# Tuning a nanobody against a PadR family regulator

The starting design is a 118-residue nanobody, modelled against a PadR family transcriptional regulator from Streptomycetaceae. The structures and binding effects here are computed, not measured, and may be mistaken.

Target: MDPSQLLKGVLDLAVLAVLREEDGYGYDVLRRLRKAGLDDVGDASVYGTLRRLYNAGLLTSYVVASDEGPNRKYYALNEPGRQRFRESTDTWNSFARTMSELVGETR

Starting nanobody, numbered sequentially along the chain: QVQLQESGGGLVQAGGSLRLSCAASGTTFSSDEIGWYRQAPGKEREFVATIDSDGDTNYADSVKGRFTISRDNAKNTVYLQMNSLKPEDTAVYYCAVWPFGRPTPEYWGQGTQVTVSS

Co-folded model of the target and the binder:
């Protein structure tokens, strides 16, 4: 299976997980996802996910001013976003247990 | 490959106006931050204006109220409307791109000359 196909199903959760750990701007979120091993994630996918989560009311944003270039827009989880992270984590853990029993046998 | 093409420079008298354009290709334009820098002879390149993917703008103090940056995502083009031009605005103007909000600009155009006569 192509790893990029798996990512499509969980990118929202991955972005929420990064932001739950620490606020971030778009490039910073991308860098942290890749450092965690999601090397196939692209700029446009992360940017689109951040905008979708923000428009859904799951993130807030704030601007850090710059005198030498563009201002930096940071994203942070709000309480609905933290709740969505908890719910999505529970859904993922349940799914992961089922898949592990179907494909992995370590006994 | 990312390519940036500036146009619209020229000679104009003080108090006049010019409109610069920067056409971009080879990038995901709608997610990029794009802006203008300028460099006068014997000086370091200085920030002029930026526009982010949401349309939010930032300007150097020396150009606020006189310059307006805008973008047309359908044409992959950024514009700099320069009004009330002064001789100190004389410089080569460069278009710059921050792909996906990278910390520093990654791509630069070749520049277009703006000369403001007194």
């Amino acid at each position: 299976m192509d790893p990029s196909q798996l990512l499509k199903g969980v990118l929202d959760l991955a972005v929420l997980a990064v932001l739950r750990e620490e606020d971030g701007y778009g490039y910073d979120v991308l860098r942290r996802l890749r450092k965690a091993g999601l090397d196939d994630v692209g700029d446009a996918s992360v940017y689109g996910t951040l905008r979708r989560l923000y428009n859904a009311g799951l993130l807030t944003s704030y601007v850090v001013a710059s005198d030498e270039g563009p201002n930096r827009k940071y994203y942070a989880l709000n309480e609905p976003g933290r709740q969505r992270f908890r719910e999505s984590t529970d859904t993922w853990n349940s799914f992961a247990r089922t898949m592990s029993e179907l494909v992995g046998e370590t006994r | 490959q990312v390519q940036l093409q500036e146009s619209g420079g020229g000679l104009v008298q003080a108090g006049g106006s010019l409109r610069l354009s920067c056409a971009a290709s080879g990038t995901t334009f709608s997610s990029d931050e794009i802006g203008w820098y300028r460099q006068a002879p014997g000086k370091e390149r200085e920030f002029v204006a930026t526009i982010d993917s949401d349309g939010d703008t930032n300007y150097a103090d020396s150009v606020k109220g006189r310059f307006t940056i805008s973008r047309d995502n359908a044409k992959n083009t950024v514009y700099l409307q320069m009004n009330s031009l002064k001789p100190e605005d004389t410089a080569v103007y460069y278009c710059a791109v921050w792909p996906f909000g990278r910390p520093t600009p990654e791509y630069w155009g070749q520049g277009t000359q703006v000369t403001v006569s007194s």

The nanobody's CDR3 loop lies against the target's helices, with Phe100 among them and Arg102 paired with target Asp43. From CDR1, Ser31 touches target Tyr47. CDR2 offers Asp54 to the target's Arg51 and Lys73, while the nanobody's Phe47, Thr50, Asn58 and Trp98 cradle a target loop running from Ser66 to Asn71. All mutations are in the nanobody.

## Trial 1: Ser30Glu and Phe100Leu

Ser30 grazes target Tyr47. Phe100 sits among the target's Gly26, Leu30, Asp43, Val46 and Tyr47.

Computed binding goes up, and this becomes the running best. Leu100 keeps those neighbors and adds Tyr27, including a backbone-to-backbone hydrogen bond. Glu30 gains a backbone hydrogen bond to Tyr47. The smaller leucine may let CDR3 settle closer, though either mutation could be responsible.

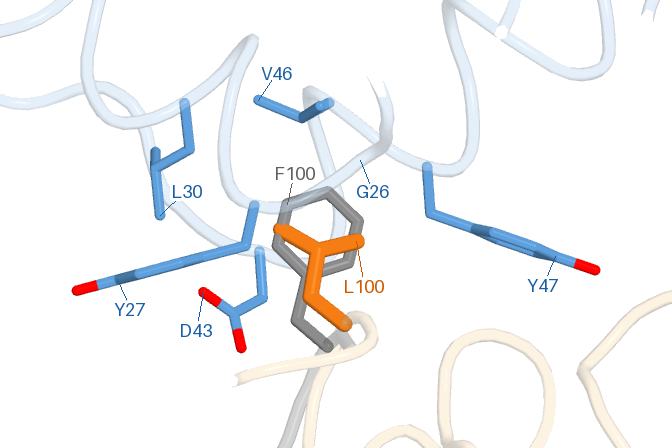
Phe100Leu among Gly26, Tyr27, Leu30, Asp43, Val46 and Tyr47, with the old side chain gray, the new one orange and target residues blue. In every panel, a dashed line is a polar contact in that particular model; the discussion ignores those that don't recur across predictions.

## Trial 2: Asp32Gly, Pro99Ile and Gly101Ser

Asp32 has no lasting target contact. Pro99 only brushes target Asp43, and Gly101 skims Tyr25, Tyr27 and Arg72.

Predicted binding is much stronger, so all three carry forward. Ile99 now rests against Asp43, and Ser101 meets Tyr25 while its backbone hydrogen-bonds to Arg72. Gly32 stays out of contact. A snugger CDR3 plausibly outweighs the salt bridges that the nanobody's Asp52 and Asp56 lose with target Lys73.

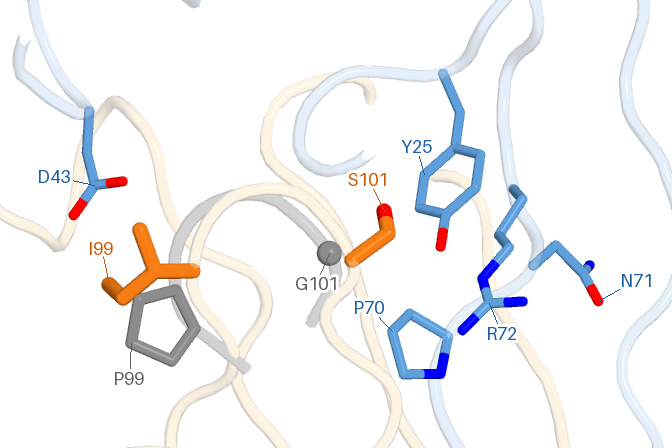
Gly101Ser and Pro99Ile with target Tyr25, Asp43, Pro70, Asn71 and Arg72.

## Trial 3: Ile99Arg and Leu100Val

Ile99 leans on target Asp43, and Leu100 fills the pocket between the helices.

This variant is expected to be a far weaker binder and is dropped. Arg99 touches Asp43 without forming a salt bridge. Val100, a carbon shorter than leucine, no longer reaches Leu30, Val46 or Tyr47, so an underfilled pocket is a likely contributor.

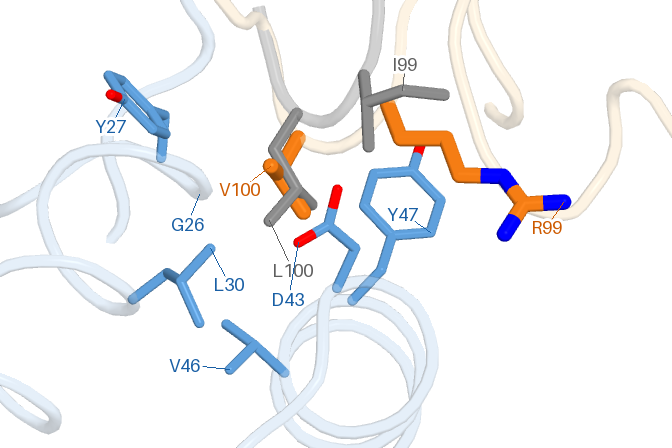
Leu100Val and Ile99Arg with target Gly26, Tyr27, Leu30, Asp43, Val46 and Tyr47.

## Trial 4: Ser31Ile

Ser31 contacts only Tyr47 on the target.

The mutation is predicted to stabilize the complex and joins the running best. Ile31 spans Asp43, Ala44 and Tyr47. Covering more of this helix with a nonpolar side chain seems to repay the loss of Glu30's hydrogen bond.

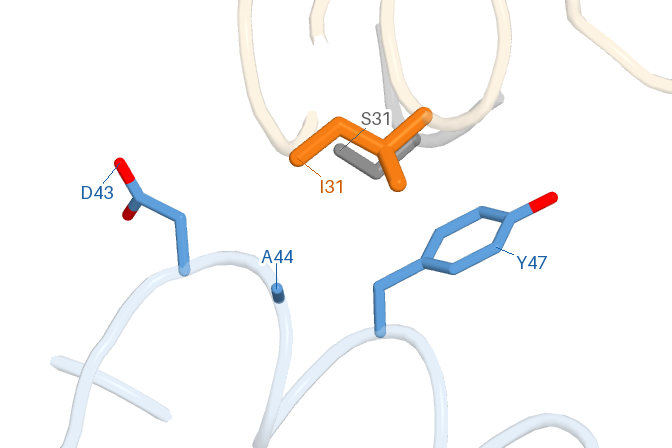
Ser31Ile beside target Asp43, Ala44 and Tyr47.

## Trial 5: Thr57Gln

Thr57, in CDR2, makes only glancing contact with target Asn71.

Computed binding is essentially unchanged, and threonine stays. Gln57 is just as peripheral, which probably explains the indifference.

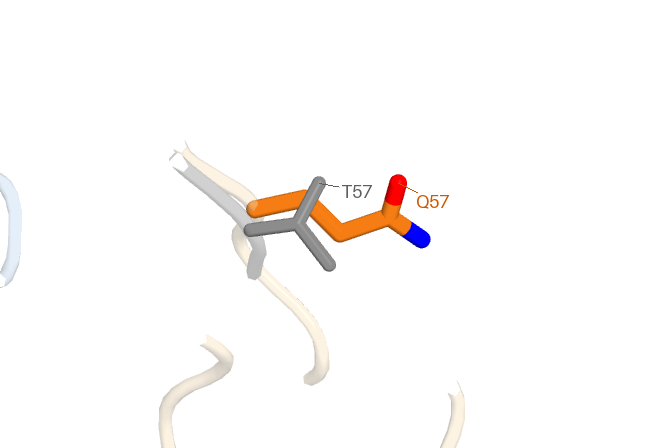
Thr57Gln, with no target residue near enough to draw.

## Trial 6: Trp98Asn

Trp98 lies against Gly69 and Pro70 in the target loop.

Predicted binding is weaker, so the running best stands. Asn98 has no consistent partner, and Ile31 slips off Asp43 and Ala44. A small polar group apparently cannot replace the broad ring beneath the loop.

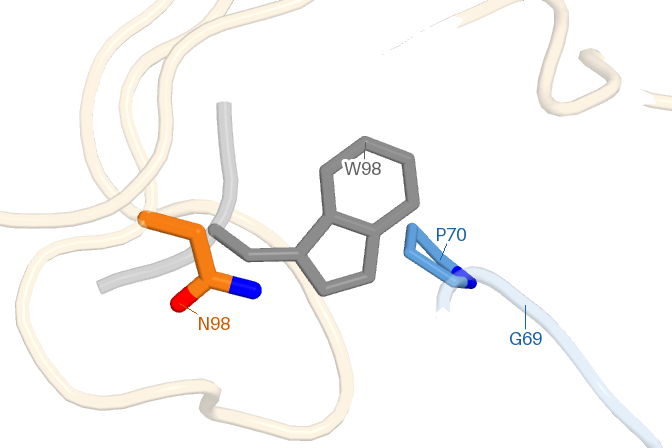
Trp98Asn near target Gly69 and Pro70.

## Trial 7: Trp98Met

The same tryptophan, touching target Gly69 and Pro70, gives way to a flexible, nonpolar chain.

Computed binding drops sharply, and the mutation is discarded. Met98 keeps Pro70 but misses Gly69, and Ile31 again loses Asp43 and Ala44. Hydrophobicity alone seems insufficient, though the contacts don't explain why methionine fares worse than asparagine.

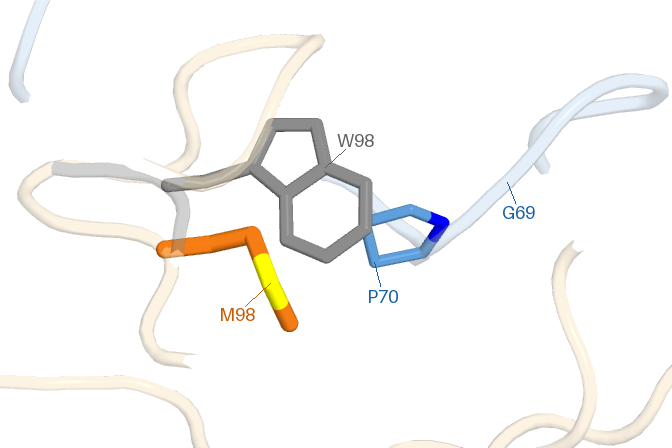
Trp98Met near target Gly69 and Pro70.

## Trial 8: Ile31Leu

Ile31, which covers target Asp43, Ala44 and Tyr47, is swapped for its isomer.

The result is expected to be a much weaker binder, so isoleucine remains. Leu31 touches the same residues, leaving the contacts no help in explaining the drop. Isoleucine's branch next to the backbone may fit the helix or shape CDR1 better.

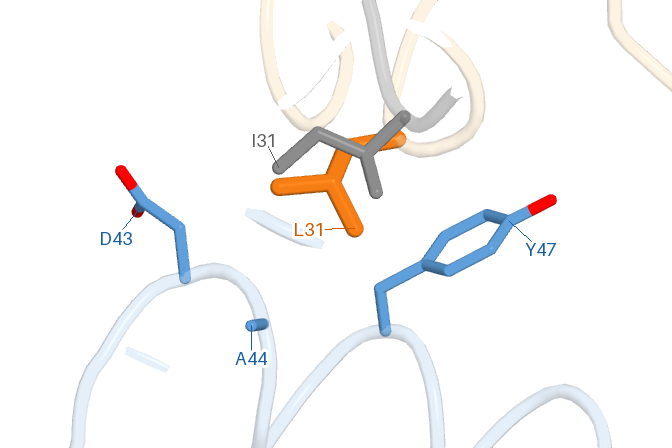
Ile31Leu beside target Asp43, Ala44 and Tyr47.

## Trial 9: Trp98Tyr and Leu100Val

Trp98 supports target Gly69 and Pro70, while Leu100 reaches across the pocket to Leu30 and Val46.

The pair is predicted to destabilize the complex greatly and is set aside. Tyr98 retains only Pro70, Val100 falls short of Leu30 and Val46, and Ile31 loses its hold on the helix. Both smaller side chains may contribute.

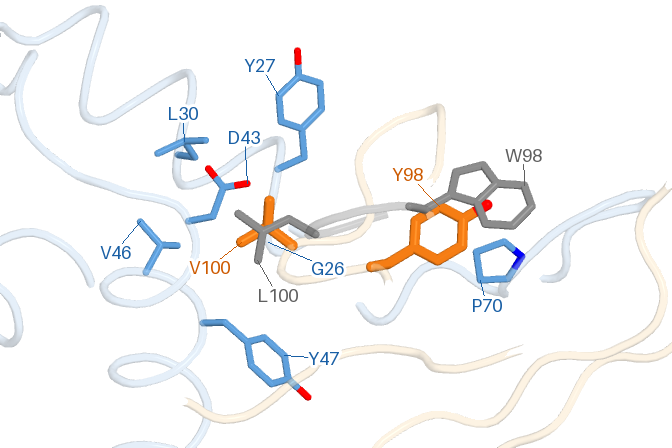
Leu100Val and Trp98Tyr with target Gly26, Tyr27, Leu30, Asp43, Val46, Tyr47 and Pro70.

## Trial 10: Leu100Val and Ser101Arg

Leu100 occupies the pocket, and Ser101 contacts target Tyr25 and Arg72.

Computed binding goes down, and neither mutation is kept. The nanobody adopts a different pose, in which Val100 and Arg101 merely skim target Val63 and Tyr62, respectively. A bulky positive side chain near Arg72, together with a smaller pocket residue, may disfavor the original fit.

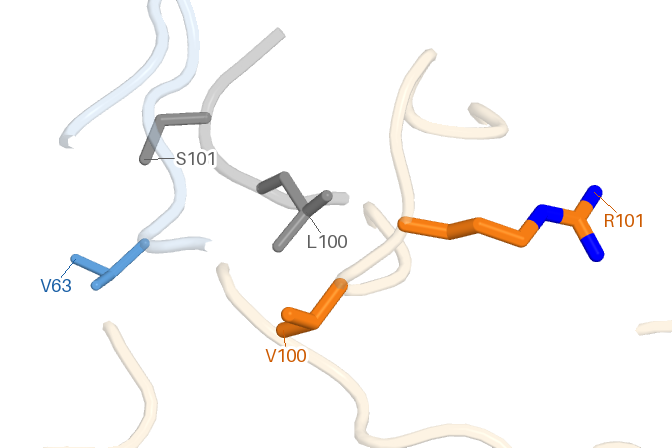
Leu100Val and Ser101Arg with target Val63, the old binder overlaid on the new pose.

## Trial 11: Ile31Ser, Asp56Glu and Ile99Pro

Ile31 and Ile99 both touch target Asp43, with Ile31 extending to Ala44 and Tyr47. Asp56 has no stable partner in the running best.

Predicted binding is far weaker, and the running best is unchanged. Ser31 keeps only Tyr47, Pro99 hardly meets Asp43, and Glu56 just brushes Lys73. Restoring two starting residues probably undoes their replacements' packing, consistent with trial 4.

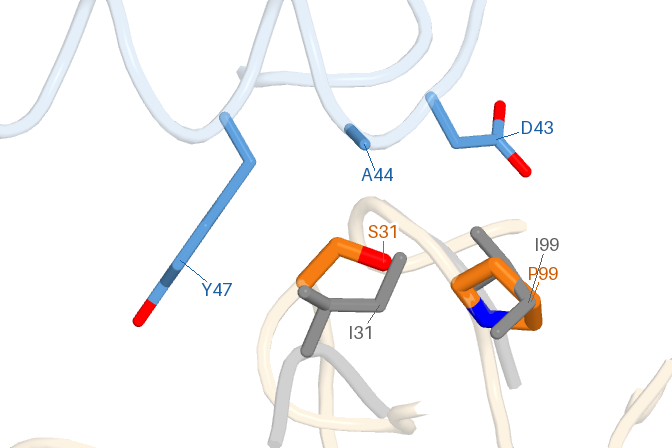
Ile31Ser and Ile99Pro with target Asp43, Ala44 and Tyr47.

## Trial 12: Asp56Tyr and Arg102Pro

Asp56 lacks a firm contact. Arg102 lies along target Tyr27 and forms a salt bridge with Asp43, though it also sits near the positive Arg34.

Computed binding falls steeply, so both are left behind. Tyr56 finds target Val63. Pro102 keeps Tyr27 but gives up the salt bridge, and the nanobody's Glu106 ends up near the similarly charged Asp43. These costs, perhaps with proline's backbone constraint, seem to exceed any relief from Arg34.

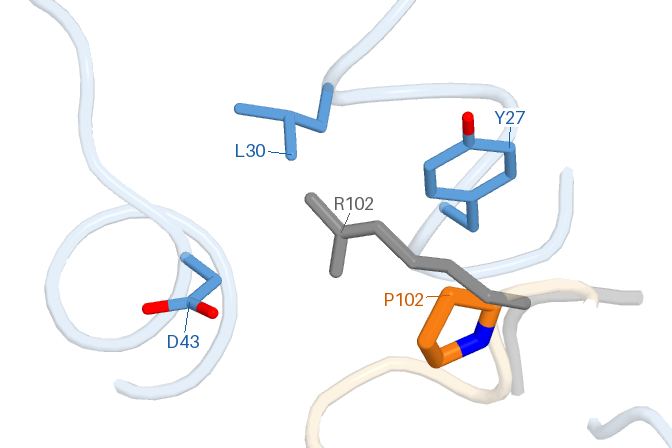
Arg102Pro with target Tyr27, Leu30 and Asp43.

## Trial 13: Ile31Arg, Asn58Val and Leu100Met

Ile31 and Leu100 contact the target's helices. Asn58 touches target Asn71 and hydrogen-bonds to the backbone of Ser66 and Gly69.

This design is expected to be a much weaker binder and goes no further. Its placement is too uncertain to read contacts from. Valine cannot make asparagine's side-chain hydrogen bonds, but no single mutation can be blamed.

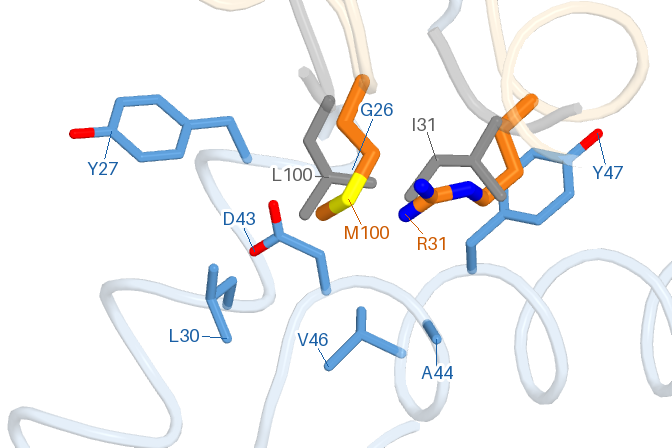
Leu100Met and Ile31Arg with target Gly26, Tyr27, Leu30, Asp43, Ala44, Val46 and Tyr47.

## Trial 14: Glu30Leu

In the running best, Glu30 only grazes target Tyr47.

Predicted binding holds about level, and glutamate stays. Leu30 in the nanobody is equally marginal, suggesting that this side chain matters little here.

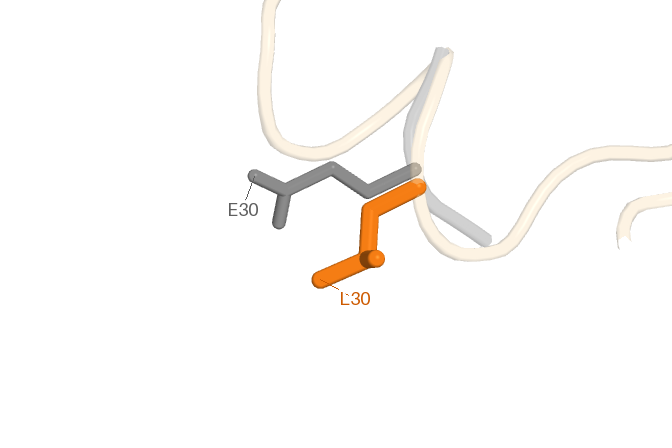
Glu30Leu, with no target residue within drawing range.

## Trial 15: Asp54Glu and Ile99Ser

Asp54 forms salt bridges with target Arg51 and Lys73, and Ile99 rests against Asp43.

The mutations are predicted to destabilize the complex and are not retained. Glu54 preserves both bridges, while Ser99 trades packing for a hydrogen bond to Asp43, which Glu106 again approaches. Losing isoleucine's bulk looks the likelier cost, although the effects aren't separated.

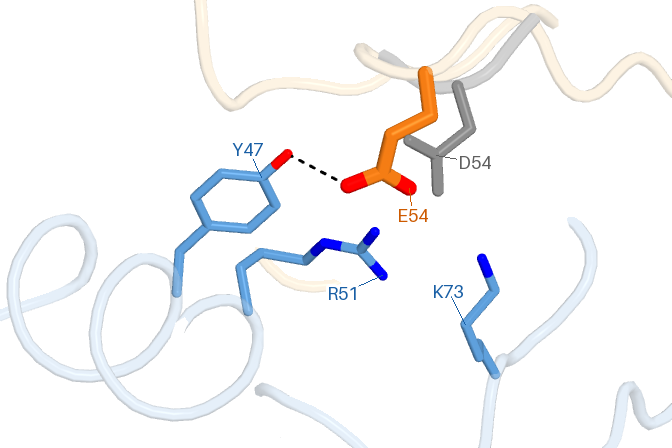
Asp54Glu with target Tyr47, Arg51 and Lys73.

## Trial 16: Thr50Arg

Thr50 sits against target Gly69 and Pro70.

Computed binding goes down, so threonine is kept. Arg50 holds Pro70 and hydrogen-bonds to Asn71's backbone, but loses Gly69. The nanobody's Phe47 also leaves Glu68, and Asn58 loses its bond to Ser66. The long side chain probably disturbs the loop's seating.

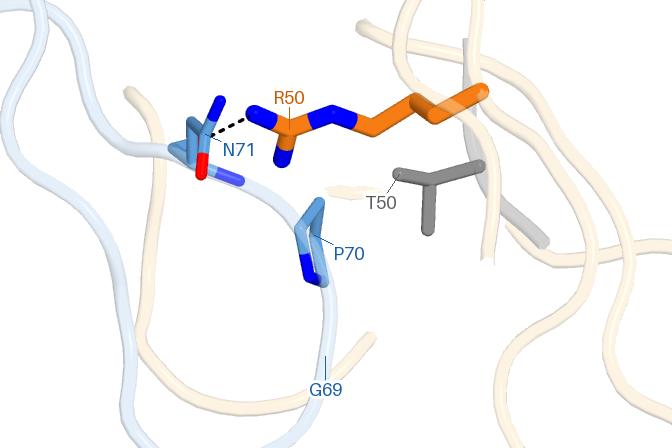
Thr50Arg with target Gly69, Pro70 and Asn71.

## The final design

The overall best comes from trial 4 and carries Ser30Glu, Ser31Ile, Asp32Gly, Pro99Ile, Phe100Leu and Gly101Ser. Its interface is confidently modelled, and its predicted binding is much stronger than the starting design's.

Final nanobody: QVQLQESGGGLVQAGGSLRLSCAASGTTFEIGEIGWYRQAPGKEREFVATIDSDGDTNYADSVKGRFTISRDNAKNTVYLQMNSLKPEDTAVYYCAVWILSRPTPEYWGQGTQVTVSS

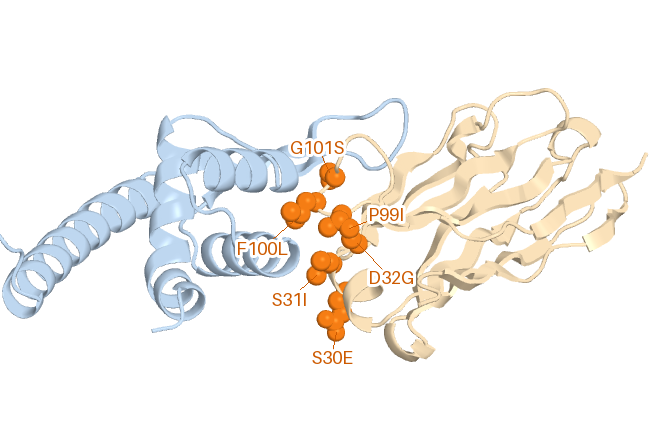
The final complex, with the target pale blue, the nanobody pale orange and the changed side chains as orange spheres.

## What this target wants

On the target's helices, the predictions favor closely fitted nonpolar side chains: nanobody Leu100 in the pocket lined by Tyr27, Leu30, Val46 and Tyr47, Ile99 against Asp43, and Ile31 across Asp43, Ala44 and Tyr47. Beside them, a small Ser101 meets Tyr25 and Arg72. The evidence for positions 99 to 101 comes from combined mutations.

Under the target's Gly69 and Pro70, they favor the nanobody's broad Trp98 and compact Thr50, with Asn58 hydrogen-bonding to the loop's backbone. The best design also keeps Asp54 facing target Arg51 and Lys73, and Arg102 facing Asp43.

The predictions argue against shrinking Trp98, putting arginine at 50, or treating leucine as equivalent to isoleucine at 31. Every combination containing Val100 also lowers computed binding. Extra salt bridges to Lys73 do not rescue variants that lose packing, and the swaps at nanobody positions 30 and 57 alone make little predicted difference.